Biochemist: The target is the bacterial putative septation protein SpoVG.

Target sequence: MNITEVKIFPRAAAEGEDQKLKAYASITFDESFVVWGLKVIDGKNGLFVVMPSRKLSDGTFKDIAHPLNNETRGQIEKLVLDKYSNITQGSEERAQ

Starting minibinder: SLEEKLEKLLKKNGMTLEQFENIVSDFVEELEDAKLSDKDKATVASTFASAVASIVENGGTAEDLMKALVDAHNMIDILAKKNSS

Modelled complex:
């Protein structure tokens, strides 16, 4: 099972740390199966990827979709974050 | 109905109405927590709703809907910055 497409929907840059959500993302497997609703979050230790989730009535979150092993989770996170960085850091470099 | 048209659009792009509503809930929560007037919150919400309706009526895609959602988040940031300056 191969990731064949990653789409990033980045927010505009904002001042300060109040804006933790940096982007939405989708991933497509084998050109045949798409997962929507991934998020790029700016945490205290840097950027990370959150799986699509549903907020439950008790205020907790449950993943709608999740990888079944650490290799796949790492592959998803790397590809999403690499794509995000290429789109956003490329823009910042050119703006200088 | 608009909801029926939206659901058809989402299904063509591999998204259920429930999945879209869960994604939109992130925006709704951010809007509720934003340091904006009730009038500004209503303006952001109505602008997003109008964008969704337009995309659905014009035969757009789920990608178009995600861009509209990001634009709504950006509008919160713009209005919050205006109020804080």
């Amino acid at each position: 099972m191969n990731i064949t497409e990653v789409k990033i929907f980045p927010r505009a840059a904002a001042e300060g740390e109040d804006q933790k959500l940096k982007a939405y993302a989708s991933i497509t497997f084998d050109e045949s199966f798409v997962v929507w609703g991934l998020k790029v979050i700016d945490g205290k230790n840097g950027l990370f990827v959150v799986m699509p989730s549903r907020k439950l009535s008790d205020g907790t979150f449950k993943d709608i979709a999740h990888p079944l092993n650490n290799e796949t989770r790492g592959q998803i996170e790397k590809l999403v974050l690499d794509k995000y960085s290429n789109i956003t850091q490329g823009s910042e470099e050119r703006a200088q | 109905s608009l909801e029926e048209k939206l659901e058809k659009l989402l299904k063509k792009n591999g998204m259920t109405l429930e999945q879209f509503e869960n994604i939109v809930s992130d925006f709704v929560e951010e809007l509720e927590d934003a340091k904006l007037s009730d009038k500004d919150k209503a303006t952001v919400a109505s602008t997003f709703a109008s964008a969704v309706a337009s995309i659905v009526e014009n035969g757009g895609t789920a990608e178009d809907l995600m861009k509209a959602l990001v634009d709504a988040h950006n509008m919160i940031d713009i209005l919050a910055k205006k109020n804080s300056s």

All structures and binding effects discussed here are computed predictions, not laboratory measurements.

Is G14S+N22E+D77Q in the binder expected to raise or lower affinity?

Structural biologist: It is expected to lower it, so the starting design remains the baseline. Binder D77 forms a salt bridge with target R11, which neutral glutamine cannot keep. E22 still lies against target R54 but loses the asparagine's contact with target I64, and position 14 only grazes the target either way. The lost bridge is a plausible cost, though no edit is isolated.

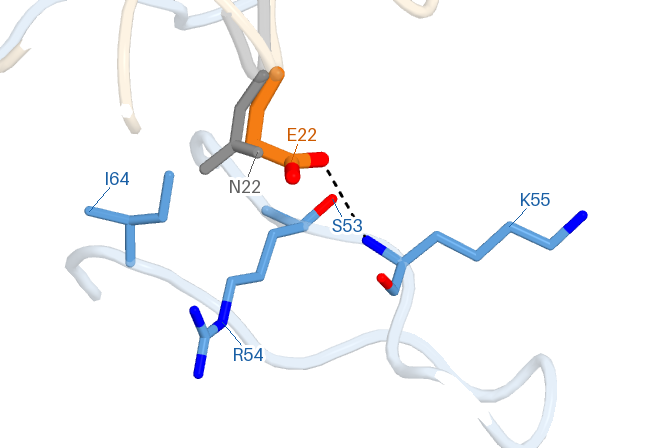
Binder N22E near target R54 and I64, with the old side chain gray, the new one orange and target residues blue. Only one of the repeated predictions is pictured each time, with dashes for its possible hydrogen bonds; only those that persist from model to model count as bonds in the text.

Biochemist: A49G+H73Y would impair recognition of the target. True?

Structural biologist: Not true; predicted recognition stays steady, and the baseline stands. Like histidine, Y73 touches target R11 and Y24 and hydrogen-bonds to Y24, and it also reaches target L21. Meanwhile binder N22 loses contact with target R54. Position 49 has no stable target contact, but glycine might weaken helix 3 and mask a gain.

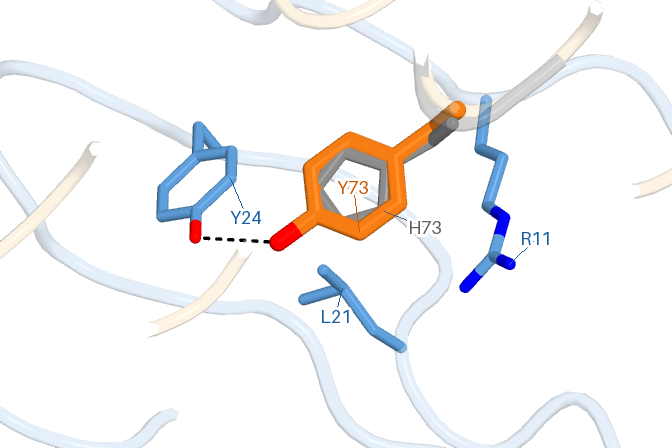
Binder H73Y with target R11, L21 and Y24.

Biochemist: Does the N13D+Q19V+H73F variant improve binding?

Structural biologist: Yes, it is a predicted improvement and becomes the baseline. In helix 2, binder Q19 hardly reaches target I64, whereas V19 nestles against target W36 and I64. In helix 4, F73 gives up the hydrogen bond to target Y24 but rests against target R11, L21 and Y24, while binder D26 gains a hydrogen bond to that tyrosine. Position 13 keeps its backbone hydrogen bond to target W36. Better hydrophobic packing probably helps, but the edits share the credit.

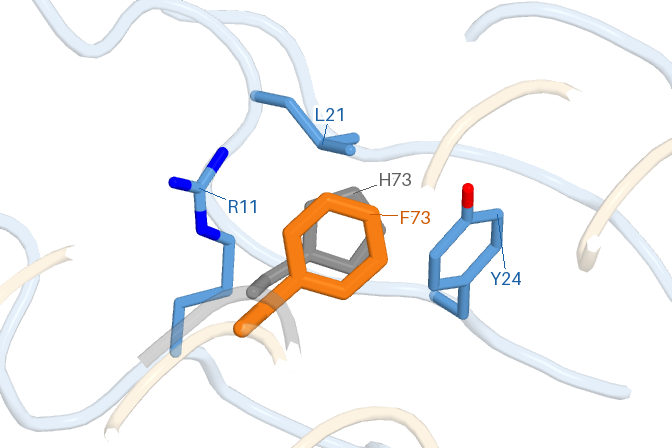
Binder H73F with target R11, L21 and Y24.

Biochemist: Is the binder worse than the baseline after E18M+L69F?

Structural biologist: No, it is predicted to bind about the same, and neither edit is kept. M18 trades a salt bridge with target R54 for nonpolar contact with target I64. F69, despite its size, loses leucine's contact with target Y24. Neither original interaction appears essential.

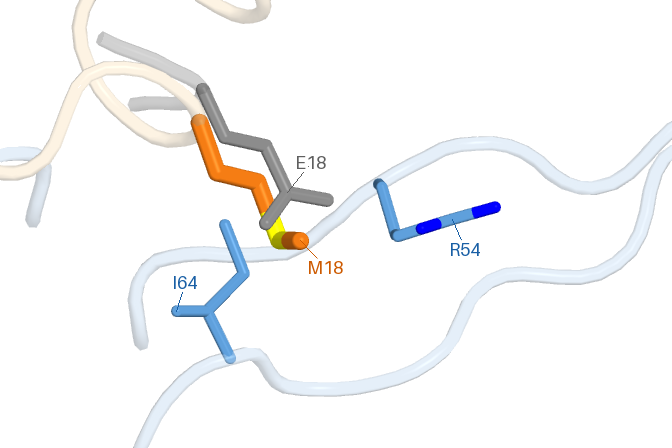
Binder E18M with target R54 and I64.

Biochemist: Quick question: does M66S+D77N make it bind better?

Structural biologist: No, modelled binding is worse, and the pair is dropped. Binder M66 spans the target's aromatic F9, Y24 and W36, while the small serine reaches only F9. N77 replaces the salt bridge to target R11 with a hydrogen bond to target Q19. Either the uncovered rings or the missing charge could be responsible.

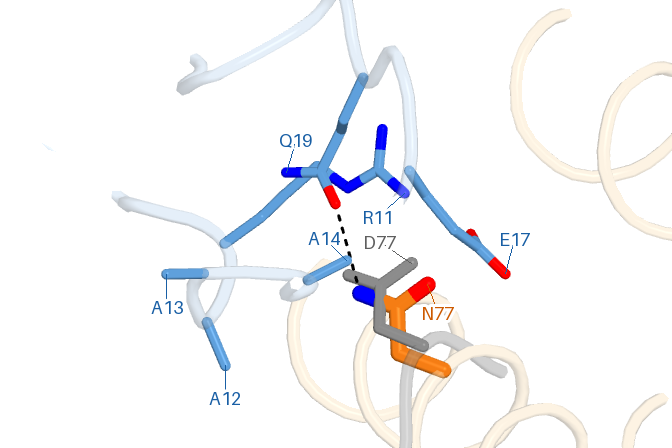
Binder D77N with target R11, A13 and Q19.

Biochemist: Should we expect E32K+D40Q to enhance or reduce affinity?

Structural biologist: It is expected to enhance it, and both edits join the baseline. Neither position, in helices 2 and 3 respectively, holds a target contact before or after, so the contacts don't explain the gain. The binder becomes less negative, but any link to that is conjecture.

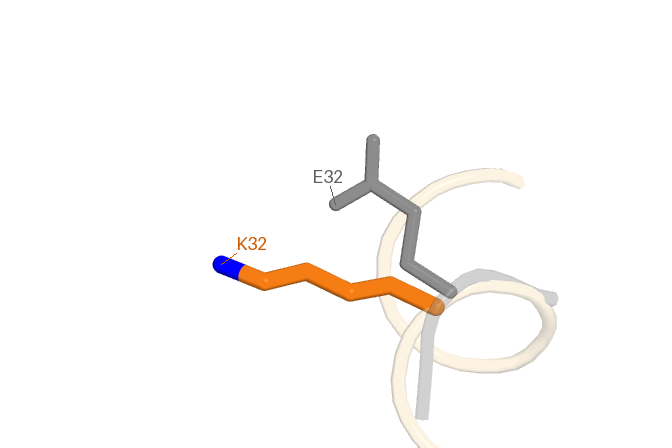
Binder E32K, with no target residue close enough to be drawn.

Biochemist: Is it true that E63D+F73D would impair recognition?

Structural biologist: True, predicted recognition is impaired, so the baseline holds. D63 preserves the salt bridge to target K7 and the contact with target F9. D73 touches target R11 and hydrogen-bonds to target Y24, but loses the ring's packing against target L21 and Y24. Binder D26 also loses its hydrogen bond to Y24. I suspect the missing ring matters most.

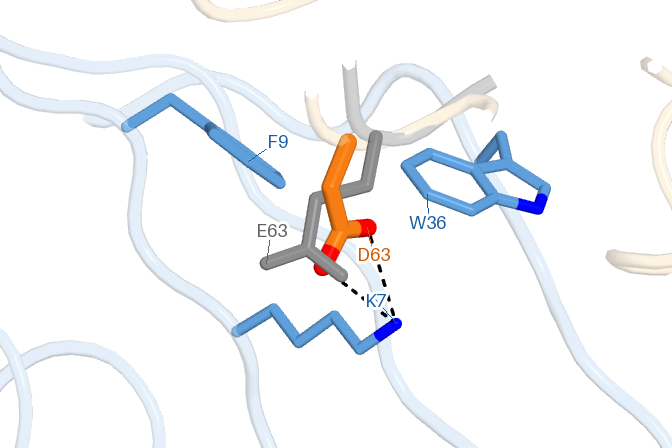
Binder E63D with target K7, F9 and W36.

Biochemist: Does E18L+K81R represent an improvement?

Structural biologist: No; computed binding is neither better nor worse, and the edits are left out. L18 stays against target I64 without the bridge to target R54. R81 retains lysine's salt bridge to target E15 and adds a hydrogen bond to the backbone of target A13. These changes may cancel, or each may matter little.

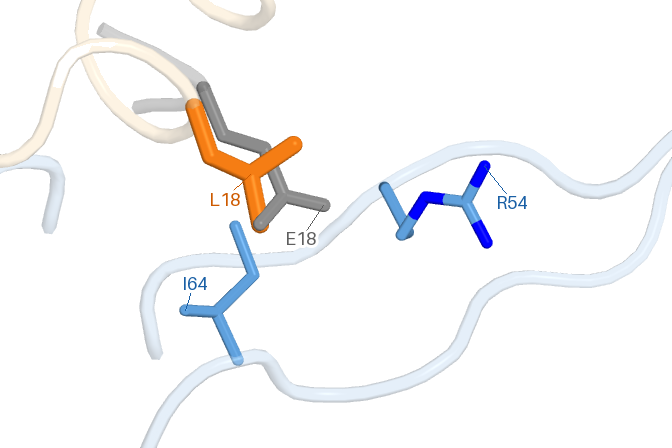
Binder E18L with target R54 and I64.

Biochemist: Does E63F+I78M leave a worse binder than the baseline?

Structural biologist: No, it should bind about the same by the prediction, and it isn't adopted. F63 still lies along target K7 and F9, though it cannot form the salt bridge. Binder positions 74, 77 and 78 all lose contact with target A13. Both the bridge and that loop contact look dispensable here.

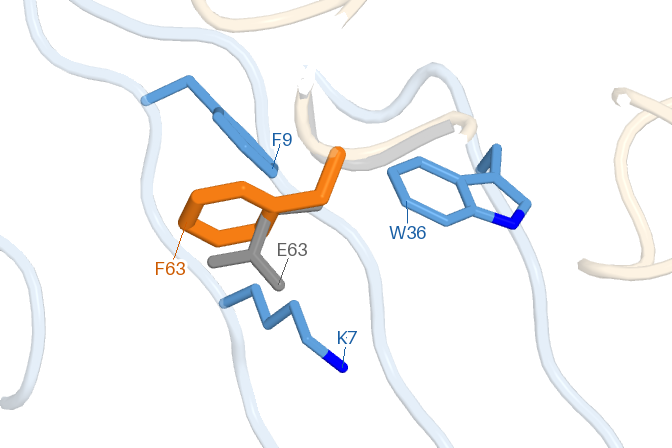
Binder E63F with target K7, F9 and W36.

Biochemist: Does E63I+M66Y make it bind better?

Structural biologist: No, it is predicted to bind far worse, and is discarded. Y66 still meets target F9, Y24 and W36, even adding a hydrogen bond to the backbone of target G37, but binder L69 loses target Y24 and binder N74 loses target A13. I63 gives up the bridge to target K7, a loss tolerated in the F63 variant. That points toward Y66, whose rigid ring may fit this patch less well than flexible methionine.

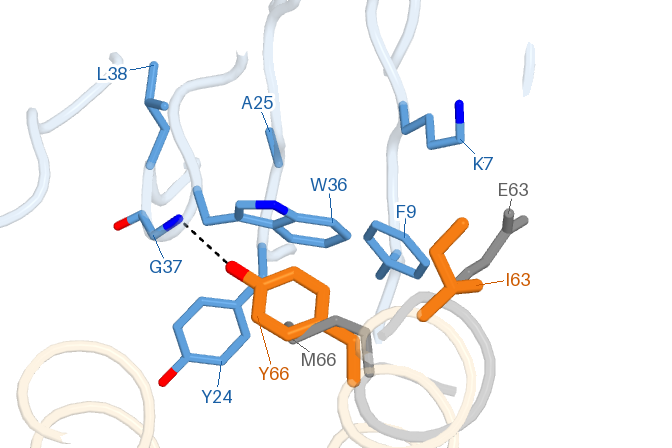
Binder M66Y and E63I with target K7, F9, Y24, W36 and G37.

Biochemist: Is T61S+I78K expected to be affinity-enhancing or affinity-reducing?

Structural biologist: It is expected to be neither, so nothing carries forward. Loop position 61 has no lasting target contact with either side chain. Binder positions 74 and 78 let go of target A13, and binder K81 loses its bridge to target E15, suggesting these contacts contribute little.

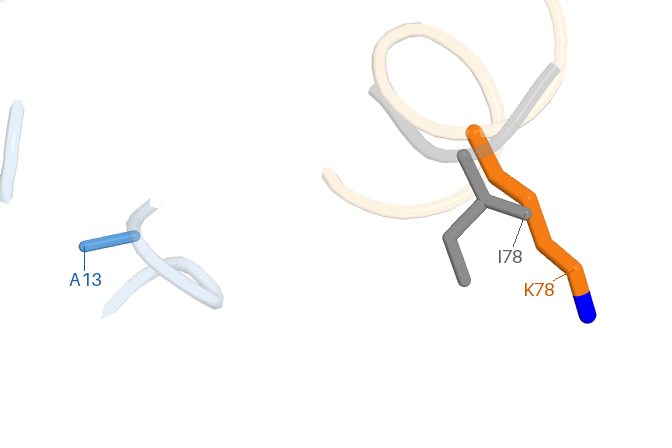
Binder I78K with target A13.

Biochemist: K5Q+A49G+A80V would impair recognition. True?

Structural biologist: Not true; modelled recognition holds steady, and the baseline is unchanged. None of these helical positions engages the target consistently, before or after, which fits the neutral result.

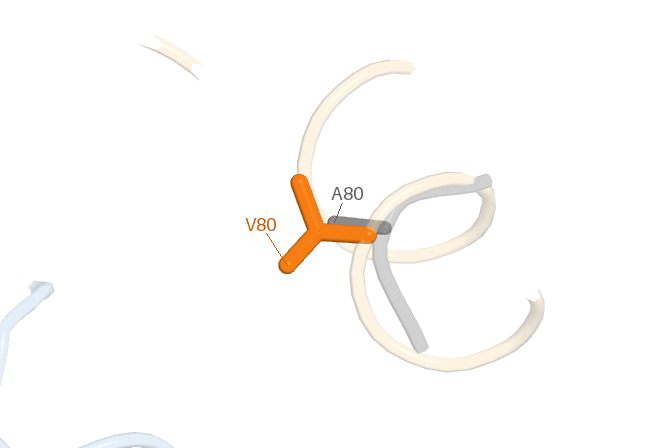
Binder A80V, with no target residue near enough to be drawn.

Biochemist: Is D13N+V19Q+F73T an improvement in binding?

Structural biologist: No, it is a large predicted regression, and is rejected. Q19 loses valine's grip on target W36 and only brushes target I64. T73 keeps contact with target R11 but not L21 or Y24, and binder D26 loses its hydrogen bond to Y24. Position 13 retains its backbone bond. Thinning both hydrophobic contacts together probably explains the size of the drop.

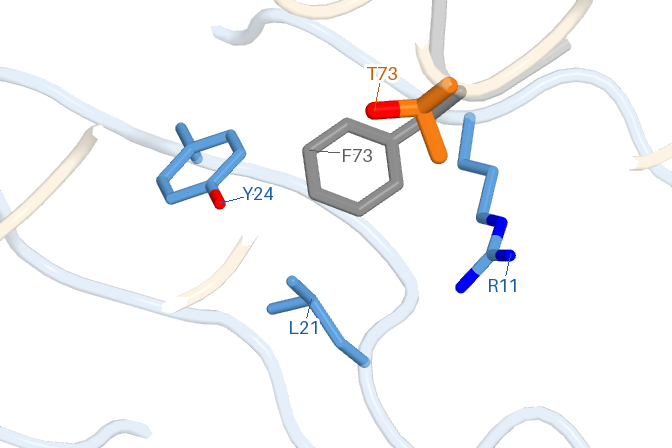
Binder F73T with target R11, L21 and Y24.

Biochemist: Is the binder worse than the baseline after G14F+N22E?

Structural biologist: Yes, computed binding is worse, so neither edit stays. F14 merely skims target V34 and W36, as glycine does. E22 remains against target R54 but loses asparagine's hydrogen bond to the backbone of target S53, and no salt bridge appears despite the opposite charges. Both N22E variants so far also replace binder G14, so the blame cannot be separated.

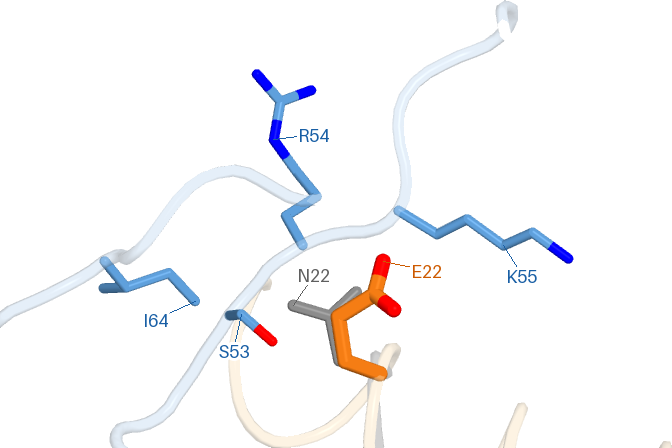
Binder N22E with target S53, R54, K55 and I64.

Biochemist: Quickly, does V19T+K81A make it bind better?

Structural biologist: No, predicted binding stays about the same, as does our choice of baseline. T19, branched like valine, keeps target W36 while losing target I64. A81 removes the bridge to target E15. A compact side chain that reaches W36 may be enough at binder position 19.

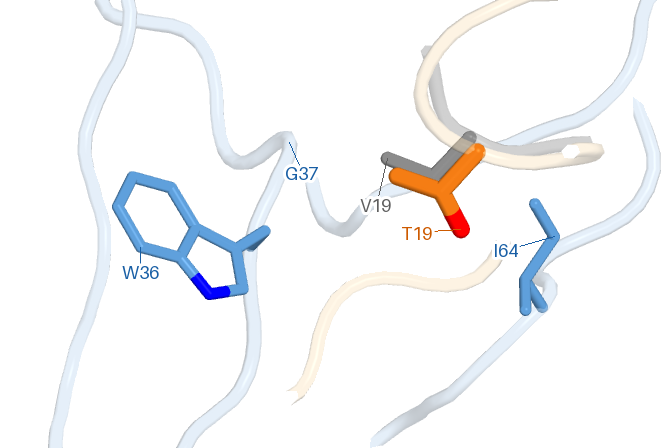
Binder V19T with target W36, G37 and I64.

Biochemist: Is D26A+I78K expected to strengthen or weaken affinity?

Structural biologist: It is expected to weaken it, and is set aside. Binder D26 hydrogen-bonds to target Y24 and forms a salt bridge with target K39; alanine does neither. Contacts with target A13 also disappear, but I78K is tolerated alongside T61S, making the lost carboxylate the likelier cause.

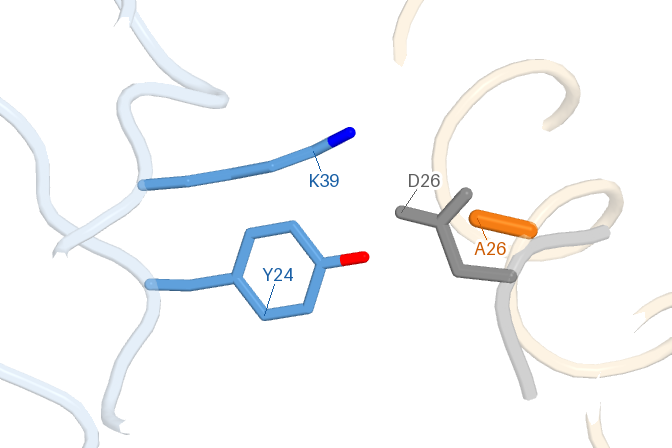
Binder D26A with target Y24 and K39.

Biochemist: G14W+I78G would impair recognition. True?

Structural biologist: True, recognition is predicted to suffer, and the baseline stays. W14 gains contact with target V34, but binder K67 loses target F9, and positions 74 and 78 lose target A13. The binder's loop may prefer glycine's backbone freedom at 14, or glycine at 78 may loosen helix 4.

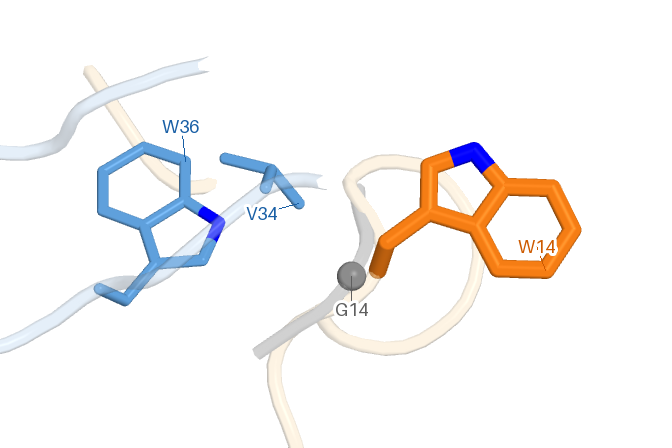
Binder G14W with target V34 and W36.

Biochemist: Does the N22T+L69T variant improve binding?

Structural biologist: Yes, it is a predicted improvement and becomes the baseline. T22 stays against target R54 without the hydrogen bond to target S53, and T69 only grazes target Y24, where leucine makes firm contact. Binder V70 gains target P10, while binder E63 packs less against target K7 and binder K81 loses its bridge to target E15. A smaller residue at 69 might let helix 4 settle differently, but the contacts don't clearly explain the gain.

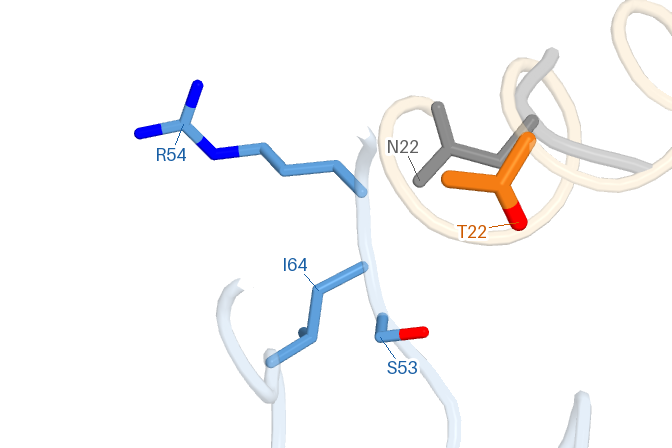
Binder N22T with target S53, R54 and I64.

Biochemist: Which design comes out best overall?

Structural biologist: That one, carrying N13D+Q19V+N22T+E32K+D40Q+L69T+H73F. It is predicted to bind far better than the start, with a confidently modelled interface.

Final sequence: SLEEKLEKLLKKDGMTLEVFETIVSDFVEELKDAKLSDKQKATVASTFASAVASIVENGGTAEDLMKATVDAFNMIDILAKKNSS

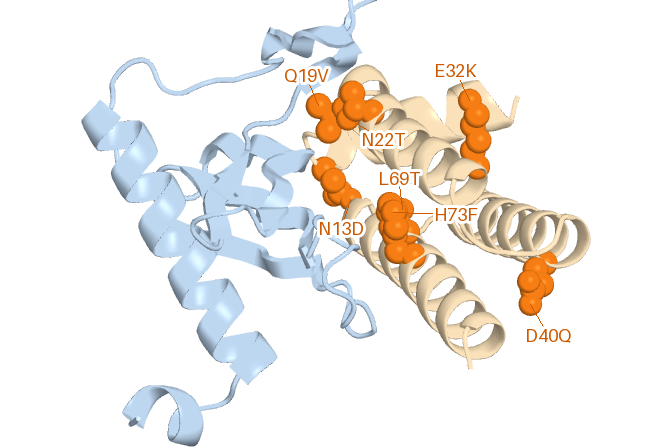
The whole final complex, with the target pale blue, the binder pale orange and side chains that differ from the start as orange spheres.

Biochemist: What does this target want from a binder?

Structural biologist: The predictions favor nonpolar cover for target F9, L21, Y24, W36 and I64, supplied mainly by binder helices 2 and 4. That means flexible methionine at 66, an aromatic ring such as phenylalanine at 73, and a compact branched residue at 19. Around that core, they favor aspartate at 26, facing target Y24 and K39, and at 77, facing target R11. The binder pairs T22 with T69 and K32 with Q40 are also favored, for less clear reasons, while the salt bridges from binder positions 18, 63 and 81 seem negotiable.

They disfavor variants with serine or tyrosine at 66, small polar residues at 73, glutamine at 19, glutamate at 22, neutral residues at 26 or 77, or a replacement for G14. Because every variant combines edits, each single-position preference remains an inference.